Engineer: This nanobody covers a patch of helix, strand and loop on a bacterial Fic family protein.

The target sequence is: MNDQPWSHLITLNSVVDMHRESIARFGGDPFPEPVPGCVESSLGAAWNAELYAAKPGSVPGLCFAGCLLFYLIRNHCFVDGNKRAAWAASMEVLRTLGLTVHASDHEAEEFCLDVITGRASVHTGIDVCLWLAPRLLGLPDRR

The starting binder is: DVQLVESGGGLVQPGGSLRLSCAASESISRFLAMAWYRQGPGEQRELVAVIVGESYTLYADSVKGRFTISRDNAKNMVYLLMSNLRPEDTAVYYCNRSPDAPWGQGTQVTVSS

A model of the two together, with the target as the first chain:
């Protein structure tokens, strides 16, 4: 079935489209196509982490957003633009949840580099969730 | 500016418990997330626990199962219940609404035999 449990938050095609748009806007090599199955595996791994972390009072999808960023970066599904695609995908999940992240472009870039290297204690997808959570803002107060 | 005052720290033996309190000068209900951080000797400040909304909590692996964050929006209070304390938990503890907001003085927790 194409109707995955996370499809109400984000789809495989949305991630691929965000990557393509990012390359078109900011540059980078879009070729070759993403590693077959890599983006879907990253989505599935992030959803499993969401289910594992679920407990009464959870905000559905918040753990998914952080773990998706982590896996898209670490699994290296694209030749170029992995950080930008991962960030965009995570932010789209949060937007669908009615949330946004208060972070400058510099802070976001530095954090994504830490995810790549494992610096600043970013070793798991839950560490990404821990970084995002105190930076969350609710819509419509984003303006 | 929201003023934050941390309290409840002290000296405790390993295995002991403490409850930290964070009093805010303004309503905290307008802040989606409230969090506790700590900074050990010679270390960078690290996130310990965060509460999003009224009941969604996340914890650093090092404290999961031992620490509990909560908030009482009516009293403008955030709490950190710490149990089964270890020497590694020795640090100055801070609460905040975001890592970019001004920090309070913190409260010292020292775990030693």
């Amino acid at each position: 079935m194409n109707d995955q449990p996370w499809s109400h938050l984000i789809t495989l095609n949305s991630v691929v489209d965000m990557h393509r748009e990012s390359i078109a806007r900011f540059g980078g090599d879009p070729f070759p196509e993403p590693v077959p199955g890599c983006v879907e595996s990253s989505l599935g791994a992030a959803w499993n982490a969401e289910l594992y972390a679920a407990k009464p009072g959870s905000v559905p999808g918040l753990c998914f957003a952080g773990c998706l960023l982590f896996y898209l970066i670490r699994n290296h599904c694209f030749v170029d633009g992995n950080k930008r695609a991962a960030w965009a995908a995570s932010m789209e999940v949060l937007r669908t949840l009615g949330l946004t992240v208060h972070a400058s472009d510099h802070e976001a870039e530095e954090f994504c580099l830490d995810v790549i290297t494992g610096r600043a204690s970013v070793h798991t997808g839950i560490d990404v969730c821990l970084w995002l959570a105190p930076r969350l803002l609710g819509l419509p107060d984003r303006r | 500016d929201v003023q934050l005052v941390e309290s409840g720290g002290g000296l405790v033996q390993p295995g002991g418990s403490l409850r930290l309190s964070c009093a805010a000068s303004e309503s905290i209900s307008r802040f989606l997330a409230m969090a506790w951080y700590r900074q050990g000797p010679g270390e960078q400040r690290e996130l310990v626990a965060v509460i999003v909304g009224e009941s969604y909590t996340l914890y650093a692996d090092s404290v999961k199962g031992r620490f509990t964050i909560s908030r009482d929006n009516a009293k403008n209070m955030v709490y950190l219940l710490m149990s089964n304390l270890r020497p590694e938990d020795t640090a100055v503890y801070y609460c905040n609404r975001s890592p970019d907001a001004p920090w309070g003085q913190g409260t010292q927790v020292t775990v030693s035999s």

What does that surface offer?

Analyst: Mostly nonpolar side chains: target L130, A133 and P134 in a helical stretch, and L136 on a strand. A target loop from K55 to V59 adds polar groups. Numbering runs sequentially along each chain, not by an antibody scheme. All structures and outcomes here are computed predictions about the interface, not measurements.

Engineer: What does S98N do in the binder's CDR3?

Analyst: Computed binding goes down. Serine only grazes target P134, and with asparagine the binder cannot be placed reliably. That slight contact doesn't explain the loss.

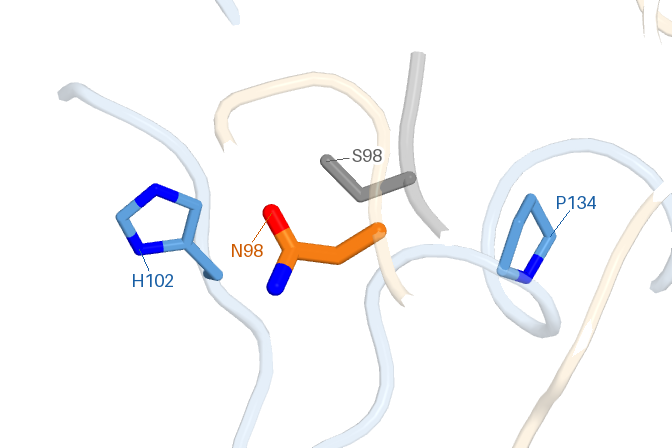
S98N near target H102 and P134, with the old side chain gray, the new one orange and target residues blue. Each close-up shows one of several predicted models, with close polar atoms joined by dashes; the text follows the consensus of the predictions, so the two can differ.

Engineer: And V52K, in CDR2?

Analyst: A large predicted loss. Valine rests against target A133, while the lysine variant has no dependable placement. A long, charged side chain probably suits this nonpolar spot poorly.

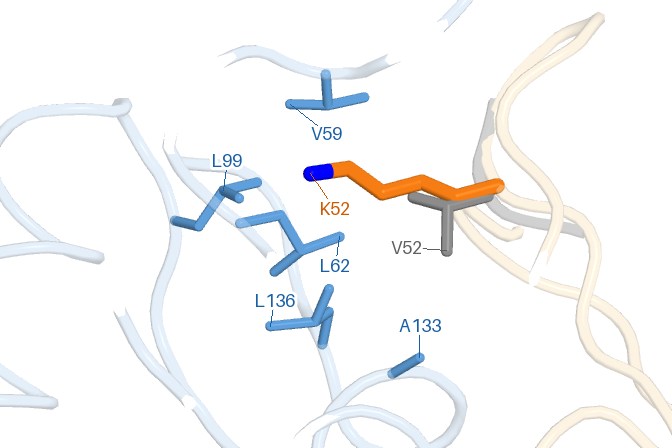
V52K laid onto the earlier design's pose, near target L62, A133 and L136.

Engineer: What about P99Y/D100W in CDR3?

Analyst: Predicted affinity decreases sharply. Proline lies against target P134 and R135, and aspartate sits near the like-charged target E107. The aromatic pair leaves the binding geometry uncertain, and neither mutation can be blamed alone.

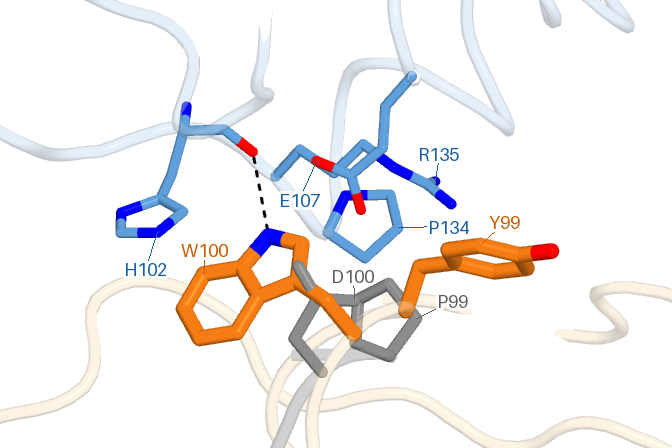
P99Y/D100W with target H102, E107, P134 and R135.

Engineer: How does L32R/V52I fare?

Analyst: It is expected to hurt badly. Binder L32 in CDR1 meets target L136, and V52 meets target A133. Added charge or bulk may disrupt these nonpolar contacts, but the new arrangement is unresolved.

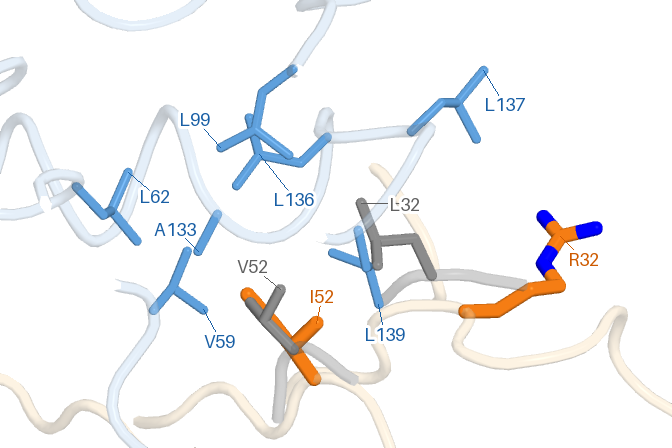
L32R/V52I with target L62, A133, L136 and L137.

Engineer: And L58W/D100Y?

Analyst: Computed binding goes far down, with no trustworthy complex. Leucine in CDR2 fits against target C129 and L130, where tryptophan may be too large. Any relief from removing the charge near target E107 fails to compensate.

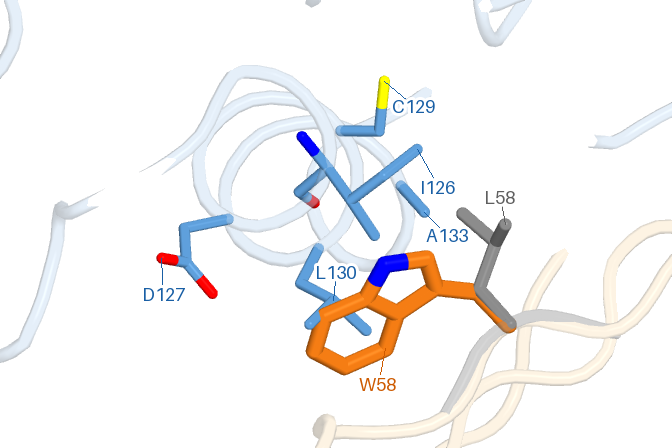
L58W laid onto the earlier design's pose, near target C129 and L130.

Engineer: What happens with Y56M/D100L?

Analyst: Another large predicted loss. The CDR2 tyrosine covers target S58, V59 and L62. The variant's contacts are too uncertain to show which mutation matters, so the starting binder remains the parent sequence.

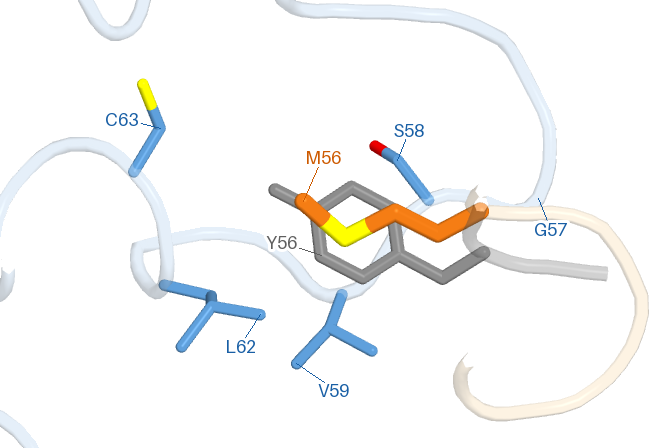
Y56M beside target S58, V59 and L62.

Engineer: What about T57D/S98T?

Analyst: Predicted affinity increases, and this becomes the parent sequence. In CDR2, threonine's hydrogen bond to target K55 gives way to an aspartate salt bridge. Binder T98 just brushes target P134, as serine does. Charge pairing is the likelier cause, though the mutations aren't separated.

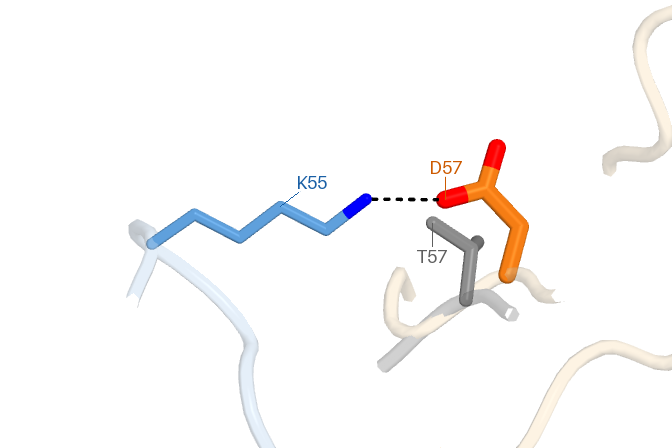
T57D beside target K55.

Engineer: And L32V/Y56L on that parent?

Analyst: A predicted loss, so neither is kept. Valine retains target L136 and L137 and adds target L99. Leucine keeps target S58, V59 and L62 but loses tyrosine's reach to K55 and G57. Elsewhere, binder V52 gains target L62 and L136, and binder S55 hydrogen-bonds to the target G57 backbone. These mixed changes don't readily explain the result.

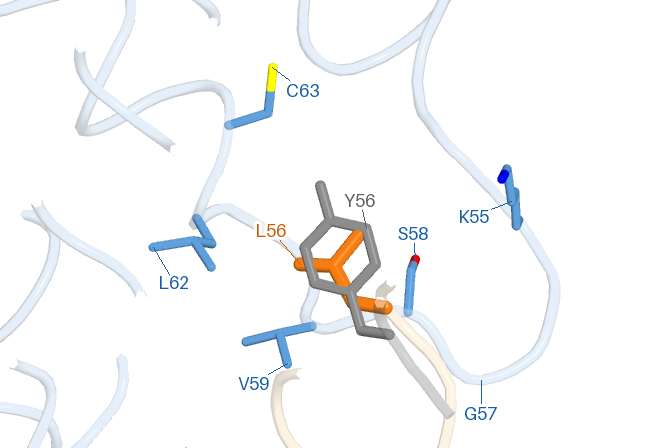
Y56L with target K55, G57, S58, V59 and L62.

Engineer: How about L58F/P99R?

Analyst: It is expected to hurt greatly, and the binder's position becomes uncertain. Phenylalanine may crowd leucine's place against target C129 and L130. Arginine, replacing the proline beside target R135, could also bring repulsion.

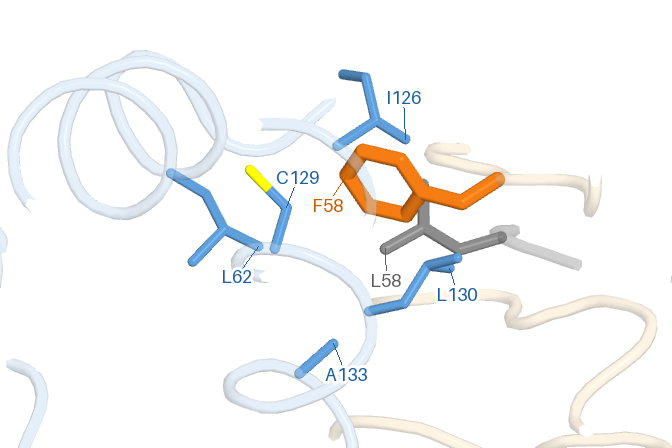
L58F near target C129, L130 and A133.

Engineer: What does A33L do in CDR1?

Analyst: Computed binding goes down steeply. Alanine lightly touches target A133 and P134, and leucine yields no reliable fit. There is probably little spare room here.

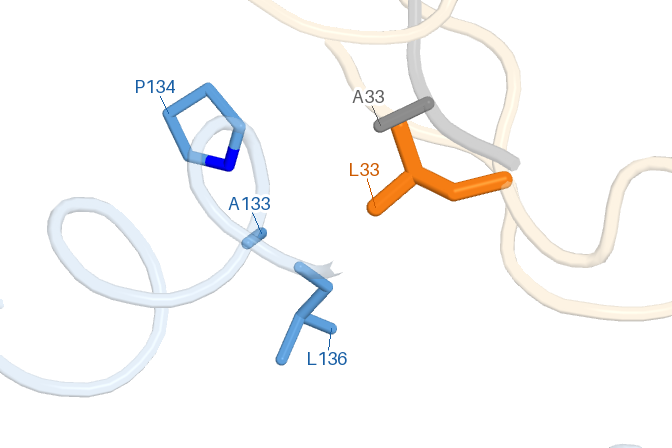
A33L near target A133, P134 and L136.

Engineer: And A33S/Y56S?

Analyst: A predicted gain, and both join the parent sequence. Binder S33 stays small, hydrogen-bonds to the target A133 backbone and settles against target P134. Binder S56 keeps only target S58 and V59 from tyrosine's footprint, while binder V52 gains target L136. The hydrogen bond is a plausible cause, but either mutation could contribute.

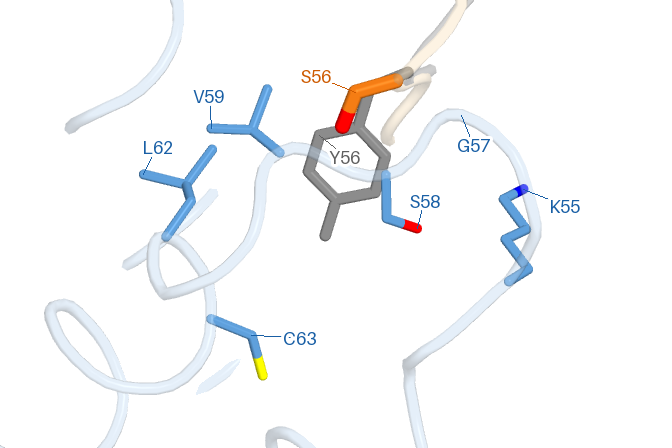
Y56S with target K55, G57, S58, V59 and L62.

Engineer: What comes of P99T/D100R?

Analyst: Predicted affinity decreases. Threonine preserves proline's contacts with target P134 and R135. Aspartate in this parent hydrogen-bonds to target H102; arginine does too, while leaning on that histidine and forming a salt bridge with target E107. These contacts don't explain the loss, though proline's rigidity may matter.

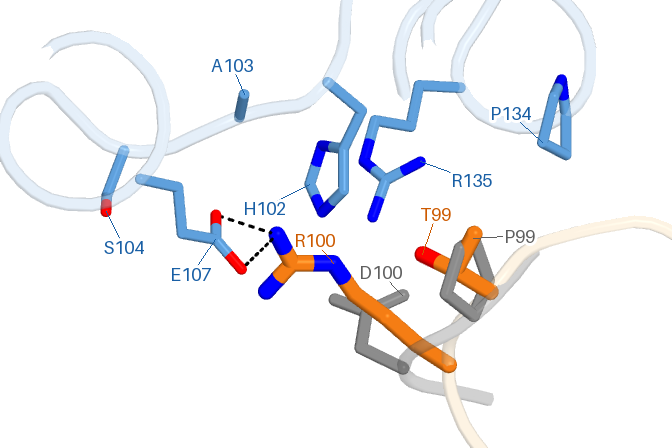
P99T/D100R with target H102, E107, P134 and R135.

Engineer: And Y59S/T98F?

Analyst: That pair is expected to hurt. Binder position 59, in CDR2, skims target L130 either way. Phenylalanine engages target P134 and R135, where threonine only grazes P134. But binder P99 leaves both for target H102, and binder D100 loses its hydrogen bond there. The ring seems to displace its neighbours.

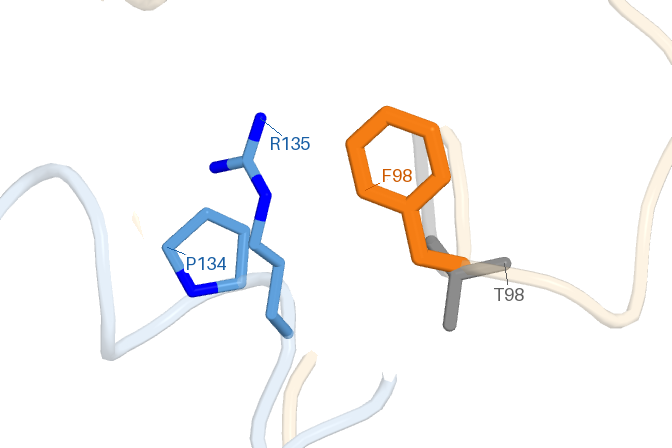
T98F beside target P134 and R135.

Engineer: What about S33A/S55D?

Analyst: Computed binding goes down. Alanine gives up the hydrogen bond to the target A133 backbone and the close contact with P134. In CDR2, aspartate touches target G57 but lacks serine's bond to its backbone. Either missing hydroxyl could be responsible.

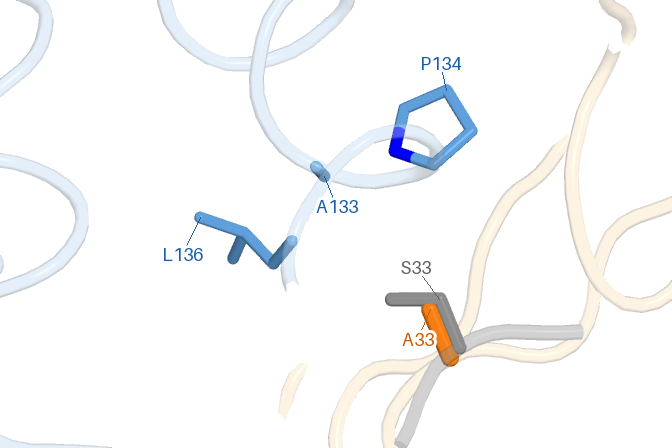
S33A near target A133, P134 and L136.

Engineer: How does V50T/S56I do in CDR2?

Analyst: A large predicted loss, without a credible placement. Valine sits against target A133 and P134, where threonine would add polarity. Isoleucine may fit poorly into serine's place beside target S58 and V59. Their effects can't be separated.

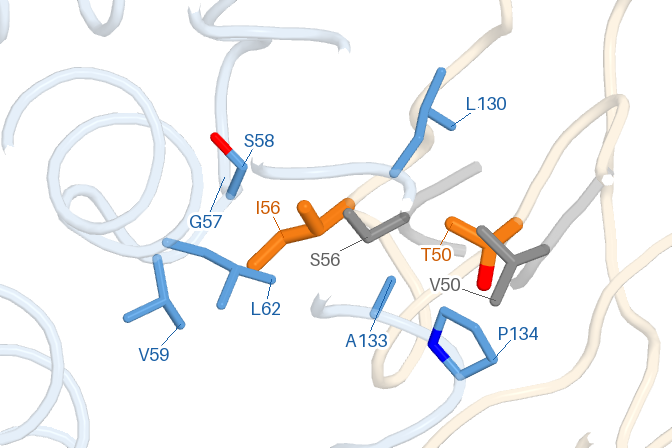
V50T/S56I with target S58, V59, A133 and P134.

Engineer: And L58R?

Analyst: Predicted affinity decreases greatly. Leucine contacts target C129, and the arginine variant's geometry is unresolved. Together with the tryptophan and phenylalanine variants, which carry other mutations too, this suggests limited room beside the helix.

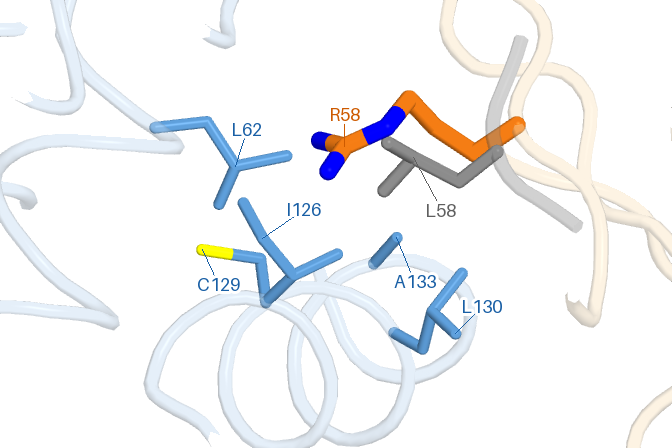
L58R near target C129, L130 and A133.

Engineer: What does L32V do alone?

Analyst: Computed binding goes up, and the mutation is kept. Valine holds leucine's contacts with target L136 and L137 and adds L99. Binder V52 gains target L62, although binder S33 loses its close contact with target P134. The shorter side chain may let the surfaces settle together. This points to Y56L in the earlier paired loss, though the parent sequence differs.

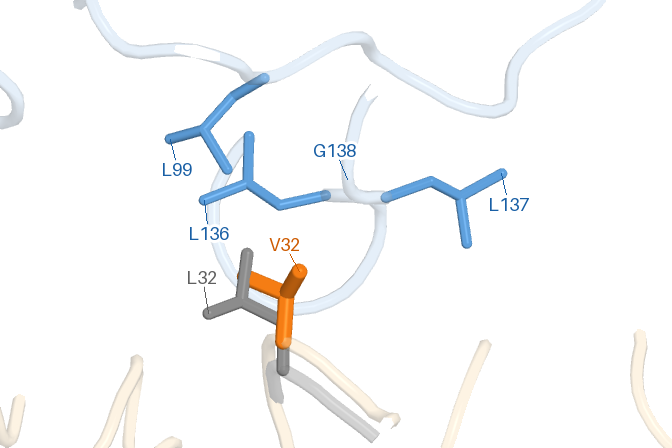
L32V with target L99, L136 and L137.

Engineer: Which design comes out best overall?

Analyst: L32V/A33S/Y56S/T57D/S98T, a large predicted gain over the start, with a confidently modelled interface.

Its sequence is: DVQLVESGGGLVQPGGSLRLSCAASESISRFVSMAWYRQGPGEQRELVAVIVGESSDLYADSVKGRFTISRDNAKNMVYLLMSNLRPEDTAVYYCNRTPDAPWGQGTQVTVSS

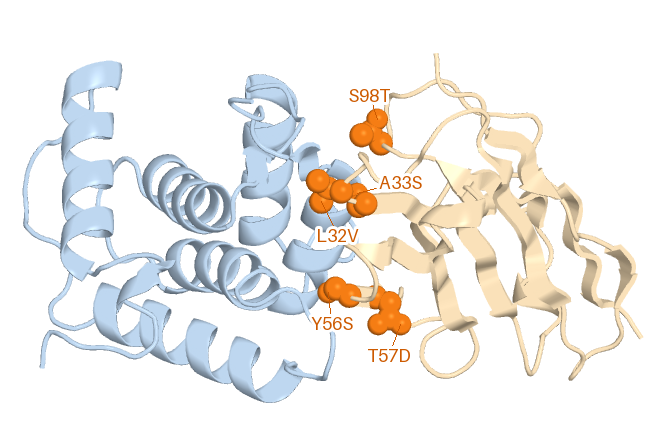
The final complex, target pale blue and binder pale orange, with side chains that differ from the start as orange spheres.

Engineer: So what does this target want from a binder?

Analyst: The predictions favor a core of modest nonpolar side chains. Binder L47, V50 and L58 cover the helical surface around target L130 and P134. Binder V52 spans target V59, L62, A133 and L136, and binder V32 meets the target's strand leucines.

Around that core, they favor small polar residues. Binder S33, S55 and S56 hydrogen-bond to the backbones of target A133, G57 and V59 respectively, and binder D57 pairs with target K55. In CDR3, they favor a compact residue at 98, proline at 99 against target P134 and R135, and aspartate at 100 bonding to target H102, though those last two only ever change alongside another mutation.

They disfavor bulk at binder positions 33 and 58, and long, positively charged side chains at 52 and 58. Extra contacts alone, even a salt bridge, don't ensure a predicted gain.